An isoleucine on a strand near the C-terminus of bacterial Nodulation protein L lay at the centre of the site studied here, flanked by an arginine and a valine. A 67-residue helical minibinder was modelled against this strand and the neighbouring loops. All structures were computed, and every gain, loss or tie described below is likewise an estimate rather than a measurement.

Target sequence: MNILERMRAGELIFDTDPEYPSLYAEFEKTMKLVAQLNSGYHTPEEIRDLLGRIWGQPLDESVRMFPPFYTNFGKFTRVGRGVFINFGCTFLDRGGITLEDGVFIGPGVLLVTENHPEQPAVRRNVYAKPIVVGHGVWIGAGAVILPGVTIGEHAVVGAGAIVTKDVPAGVIVAGNPARIVRSIKTE

Starting binder sequence: MTEKEKELKEKLKKAILDFFDDYNDGDEEFYEEIKEMLDEWSLKELIAQAKLLAKQSKEFYEEVFGN

In silico complex, binder last:
Amino acid sequence: MNILERMRAGELIFDTDPEYPSLYAEFEKTMKLVAQLNSGYHTPEEIRDLLGRIWGQPLDESVRMFPPFYTNFGKFTRVGRGVFINFGCTFLDRGGITLEDGVFIGPGVLLVTENHPEQPAVRRNVYAKPIVVGHGVWIGAGAVILPGVTIGEHAVVGAGAIVTKDVPAGVIVAGNPARIVRSIKTE
Amino acid sequence: MTEKEKELKEKLKKAILDFFDDYNDGDEEFYEEIKEMLDEWSLKELIAQAKLLAKQSKEFYEEVFGN
Repeated sequence: MNILERMRAGELIFDTDPEYPSLYAEFEKTMKLVAQLNSGYHTPEEIRDLLGRIWGQPLDESVRMFPPFYTNFGKFTRVGRGVFINFGCTFLDRGGITLEDGVFIGPGVLLVTENHPEQPAVRRNVYAKPIVVGHGVWIGAGAVILPGVTIGEHAVVGAGAIVTKDVPAGVIVAGNPARIVRSIKTE
Repeated sequence: MTEKEKELKEKLKKAILDFFDDYNDGDEEFYEEIKEMLDEWSLKELIAQAKLLAKQSKEFYEEVFGN
């Protein structure tokens, strides 16, 4: 498996990996597009085109995002129809980020799939775990979603929440670490 | 409501409350508020929540919809 496949599979990627230059080249391509996206004014269609190039997929016309937007990679992000992403979000997507249909992302949200070993001797290395945001989820302003979290459909993540583990469907979570504060009536 | 429906309602409230309490590591602050919320829900609403949880938790599915 190449370095991208190994990274997507969650393998620990050593900072000495002989394929690291190819990964770095992908980071540079993405950073150029992010700089373009975040400079000047763009129409919604222009934003979708730039994001589509960053994520490596065409975007449905219903997708909206308000720049600035930050990512170091982009190729492992997939978004469904009706997704909205507010100002100042960061997706570190080397482990895979999926936003299902109808997801609303508040401003300043961090979706981080990257992690480092806790032991200092190997901490410079990186592994990643996917984030999946279920259908119709609303993530409040300034929330942080950690690697490997699945957020169940229709859940709400309160503003500023630090989500460290899977969120059940149909609930509101809040706080650091995020806790279930109530259910949502879906009927 | 029939007696069977009353029994199902209480079963669902207990299962959902226990699931949330476990998720919250037994924090008393959230337990009573969640319990009061669930006590006000209709059977239809409780069924909807239980179905959502069962999609994500095999243990919950077995407890509520298993044999």

In the starting model, binder helices 1 and 2 converged on that isoleucine, target I180, while helix 3 faced the target's A169 loop and C-terminal tail. Each mutant was compared with the template, meaning the best design up to that point, initially the starting binder.

For the mutant carrying Y23D and E45D, predicted affinity was greatly diminished. Binder Y23, in helix 1, had packed against target K165, P168, R179 and I180 and hydrogen-bonded to K165 and the D166 backbone. Binder E45, in helix 3, had formed a salt bridge with target K185. The mutant could not be placed reliably on the target. Aspartate offers neither the ring of tyrosine nor the reach of glutamate, so either mutation could have been responsible.

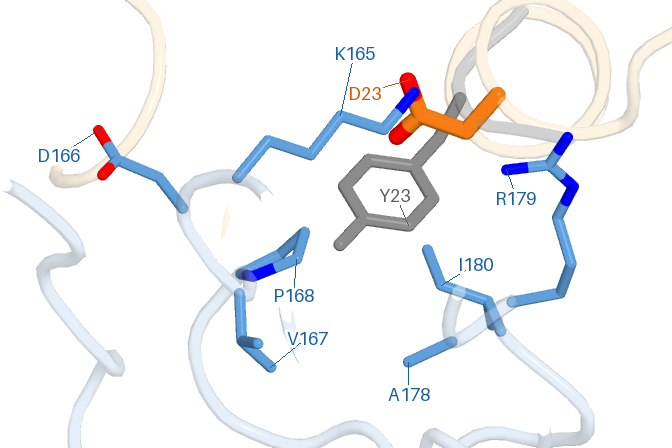
Y23D, with the mutant laid onto the earlier pose near target K165, D166, P168, R179 and I180 (old side chain gray, new side chain orange, target residues blue). Each close-up shows one of several predicted models, with close polar atoms joined by dashes; only those that persist from model to model count as bonds in the text.

The F20Y and D27E mutant was predicted to bind much more tightly than the template. In helix 1, Y20 preserved the phenylalanine's packing on target V171 and I180, and added packing and a hydrogen bond with S183, which binder Q49 no longer bonded to. In the following loop, D27 had lacked a stable partner, whereas the longer E27 reached target R179 in a salt bridge. Both mutations plausibly contributed, and both entered the template.

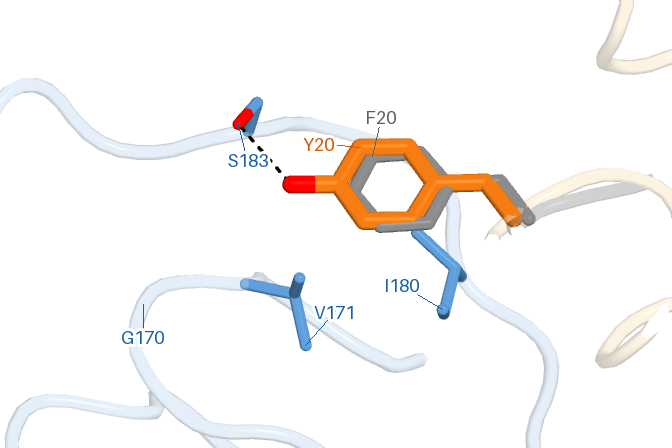
F20Y beside target V171, I180 and S183.

With F30A and I34V in place, the binder appeared in the model to underperform the template. These helix 2 positions had covered the target strand, F30 resting on R179 and V181, and I34 on I180 and V181. The smaller replacements only grazed it, and the salt bridge from binder E27 disappeared. Reduced nonpolar coverage was a likely cause.

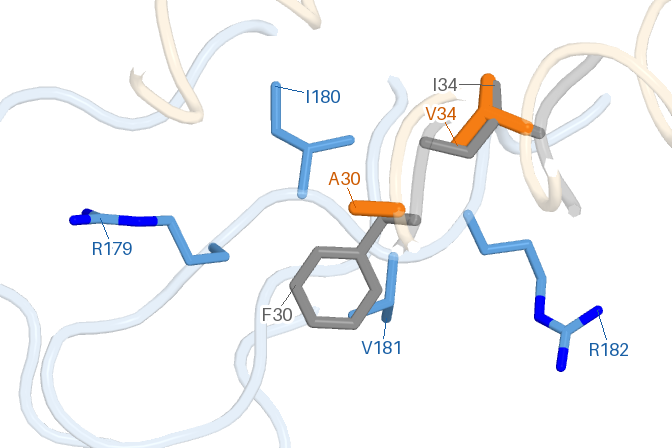
F30A and I34V along target R179, I180, V181 and R182.

The Q49S mutant bound far less tightly than the template in the prediction. From helix 3, the glutamine had hydrogen-bonded to the backbone of target A169 and packed on G170, whereas serine merely brushed S183. Although serine is also polar, it was probably too short to reach the loop.

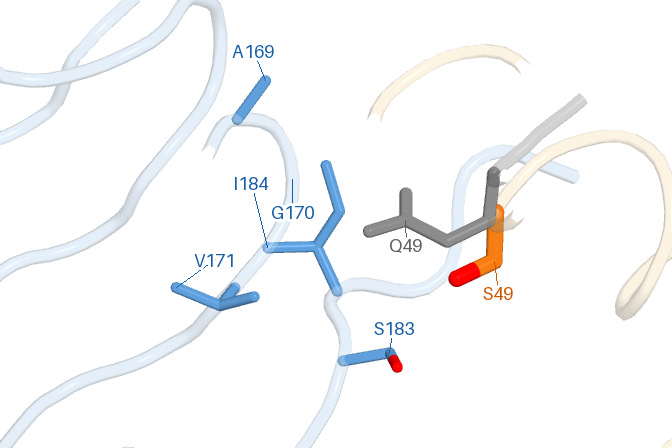
Q49S near target A169, G170 and S183.

The modelled grip of the N24E and W41M mutant loosened sharply. Binder N24, in helix 1, had packed on target R179 and I180 and hydrogen-bonded to the I180 backbone, while the loop residue W41 had lain across target S183, I184 and K185. No dependable binding pose emerged. Glutamate cannot donate a hydrogen bond as an amide can, and methionine lacks tryptophan's broad face, but the two effects could not be separated.

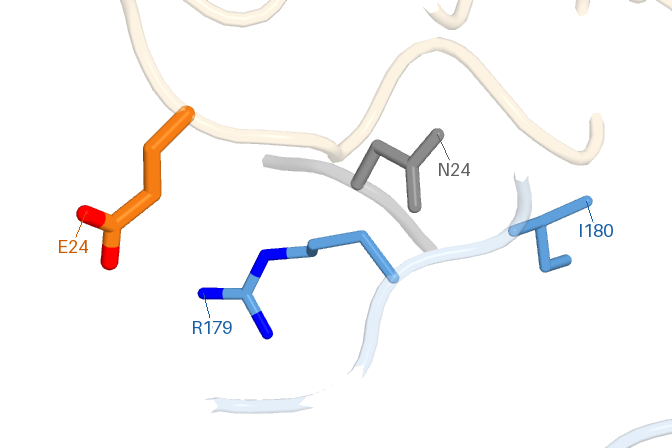
N24E, with the mutant laid onto the earlier pose beside target R179 and I180.

Combining Y20I with L53Y left computed affinity far below that of the template. Binder I20 retained packing on target I180 but gave up V171 and S183, including the hydrogen bond. In helix 3, L53 had scarcely met the target, whereas Y53 packed on P168 and V171. This added packing may have failed to offset the loss at position 20, or the new ring may itself have been unfavourable.

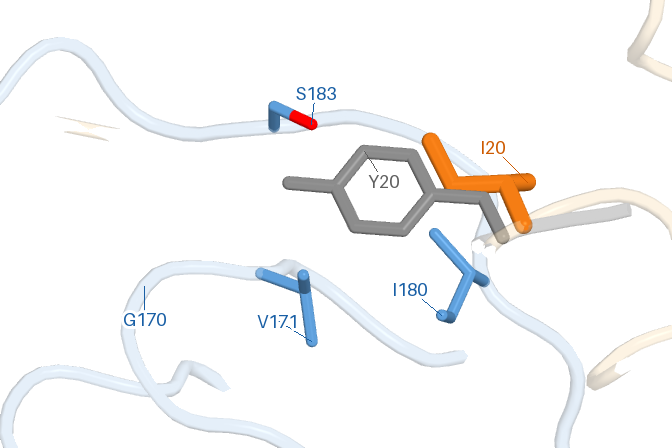
Y20I beside target V171, I180 and S183.

The E27I and L53I mutant was expected to bind much more weakly. Isoleucine at binder position 27 removed the charge that had paired with target R179, and at position 53 it replaced a leucine only lightly touching P168 and A169. The complex could not be modelled with confidence. The missing charge was one possible cause, and the poorer helix propensity of a β-branched residue at 53 was another.

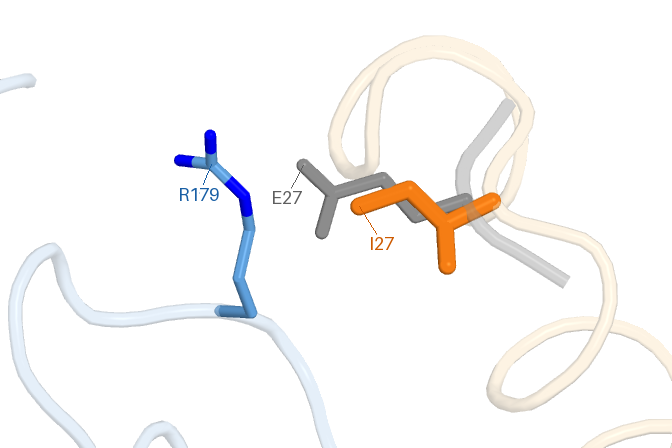
E27I beside target R179.

With Y20D alone, the binder was predicted to fall far short of the template. Like isoleucine before it, aspartate kept contact with target I180 but lost V171 and S183. This mutant isolated the importance of position 20, and suggested that it needed a ring long enough to span the nonpolar patch, preferably tipped with a hydroxyl.

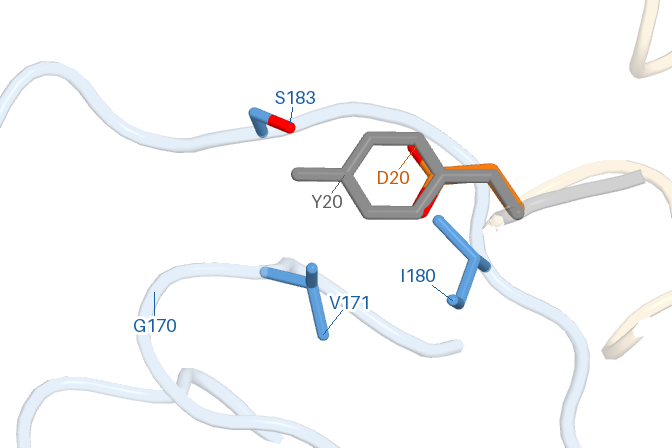
Y20D near target V171, I180 and S183.

The M37Q and S42T mutant bound more tightly than the template in the calculations. In helix 2, M37 had packed on target R182 and S183; Q37 kept the S183 packing and hydrogen-bonded to its backbone. Loop position 42 had no lasting target contact as either serine or threonine. The new hydrogen bond was the more evident explanation, although an indirect effect of T42 could not be excluded. Both mutations were carried forward.

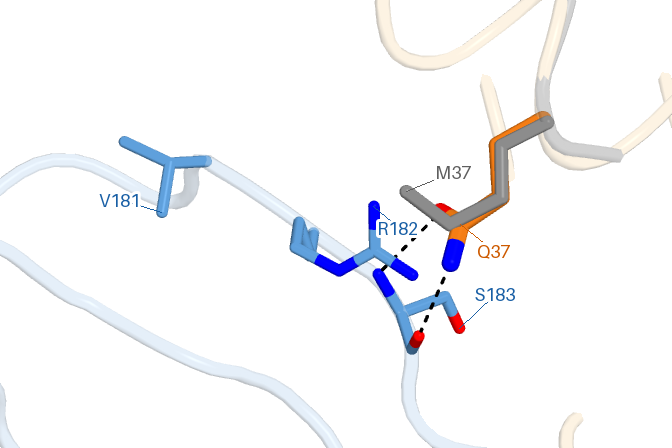
M37Q beside target V181, R182 and S183.

With F30L, the predicted grip on the target tightened. Leucine packed on target R179 and V181 just as phenylalanine had, so the contacts did not explain the gain. An aliphatic side chain may simply have fitted better there. L30 joined the template.

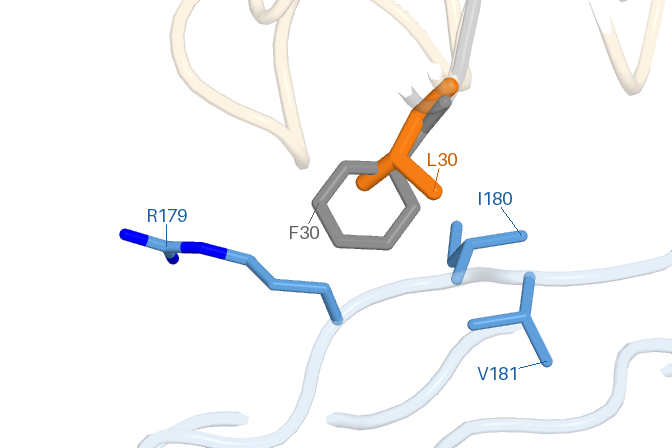
F30L against target R179, I180 and V181.

For I34L, computed affinity stayed about level with the template. Leucine remained on target I180 and exchanged V181 for R182, suggesting that either isomer could cover this stretch of strand. The template kept I34.

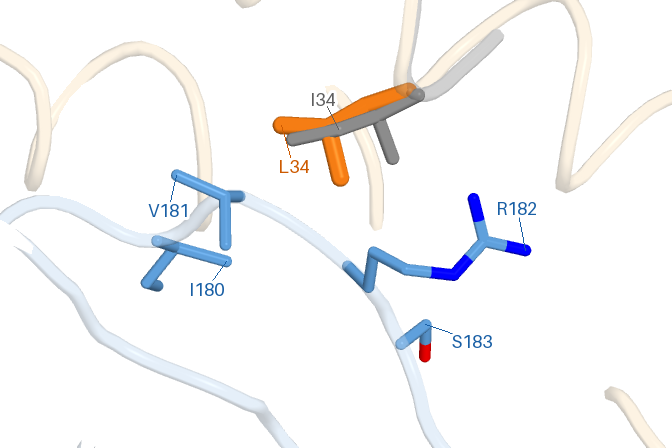
I34L along target I180, V181 and R182.

The F19I and A54G mutant was predicted to bind about as well as the template. In helix 1, F19 had packed on target P168, which isoleucine only skimmed, and position 54 in helix 3 made no steady contact before or after. Binder Y23 lost its contacts with target D166 but bonded to the K165 backbone, and binder D25 gained a salt bridge with K165. These shifts may have balanced out, and neither mutation was retained.

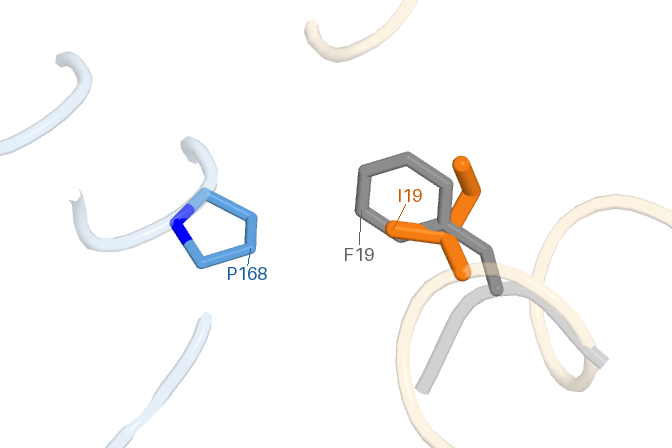
F19I beside target P168.

With F19L and I34F together, the binder appeared in the model to fall well behind the template. L19 still packed on target P168, and F34 added R182 to the contacts with I180 and V181. However, binder L30 lost target V181, and binder Y23 again lost D166. Because position 19 had seemed tolerant, crowding by the ring at 34 was a reasonable inference, though neither mutation was tested alone.

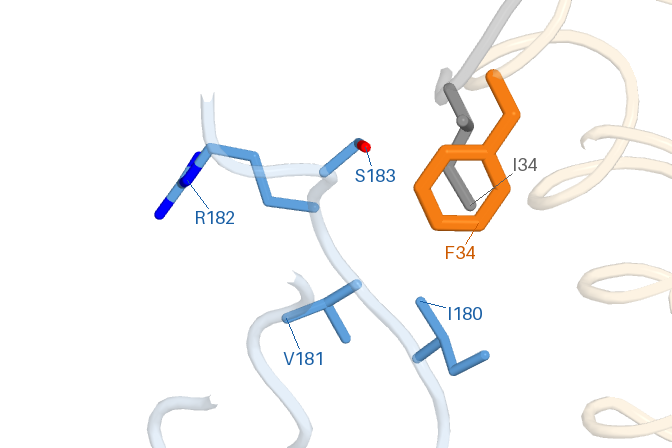
I34F along target I180, V181 and R182.

The Q49A and L52R mutant was computed to bind far less tightly. Like serine, A49 gave up the hydrogen bond to the target A169 backbone. In the same helix, L52 had packed on target E153 and T186, whereas R52 turned to A169 and G170 and bonded to the I184 backbone. Binder Y20 and Q37 also lost their packing on target S183. Given the Q49S result, removing the glutamine might have sufficed, leaving the arginine's own effect uncertain.

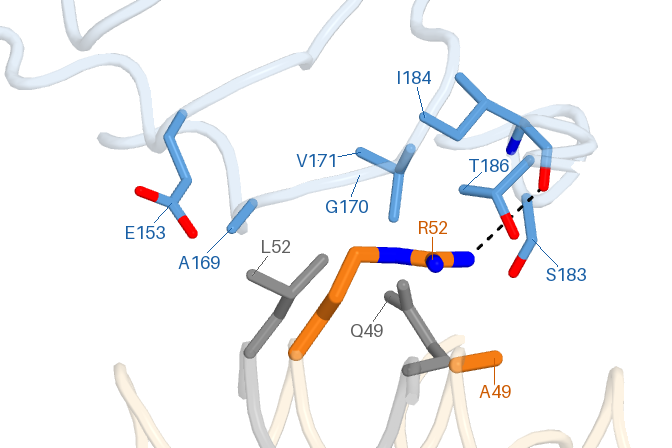
Q49A and L52R among target E153, A169, G170, S183, I184 and T186.

With L30A and I34N, the modelled grip loosened. Binder A30 left target R179 and V181 and only grazed I180. N34 replaced isoleucine's nonpolar packing with hydrogen bonds to the backbone of target I180 and R182. These bonds apparently did not make up for the lost coverage, and the template was unchanged.

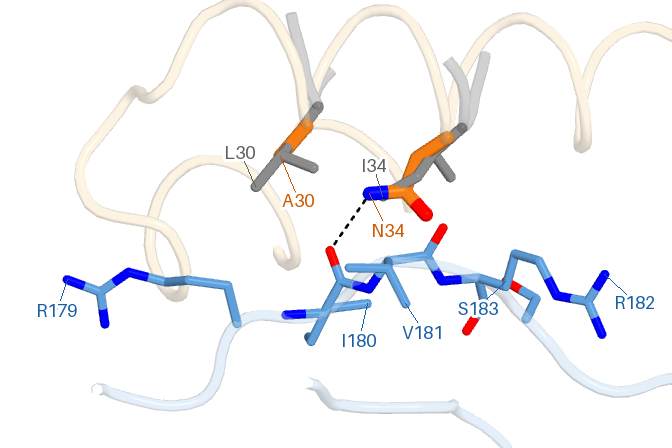
L30A and I34N along target R179, I180, V181 and R182.

The best design overall therefore carried F20Y, D27E, F30L, M37Q and S42T. It had a confidently modelled interface and was predicted to bind far better than the starting binder.

Final binder sequence: MTEKEKELKEKLKKAILDFYDDYNDGEEELYEEIKEQLDEWTLKELIAQAKLLAKQSKEFYEEVFGN

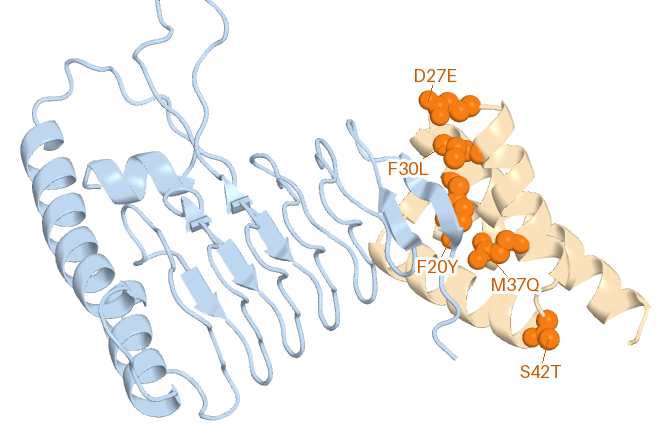
The final complex, with the target in pale blue, the binder in pale orange and the side chains that differ from the start as orange spheres.

Taken together, the predictions favoured a binder that covered the target strand around I180 with nonpolar side chains and reached nearby backbone groups with amides. The clearest preferences, each isolated by a single mutation, were tyrosine at binder position 20, spanning target V171, I180 and S183; glutamine at 49, reaching the A169 backbone; and leucine at 30, resting on R179 and V181. Position 34 accepted isoleucine or leucine, and position 19 seemed permissive. Paired mutations gave less direct support for binder Y23, N24, Q37, W41 and E45, and for glutamate at 27, although its salt bridge with target R179 did not persist in the final model. The predictions disfavoured shortening the side chains at 20 and 49, as well as combinations that put alanine at 30 or a bulky ring at 34.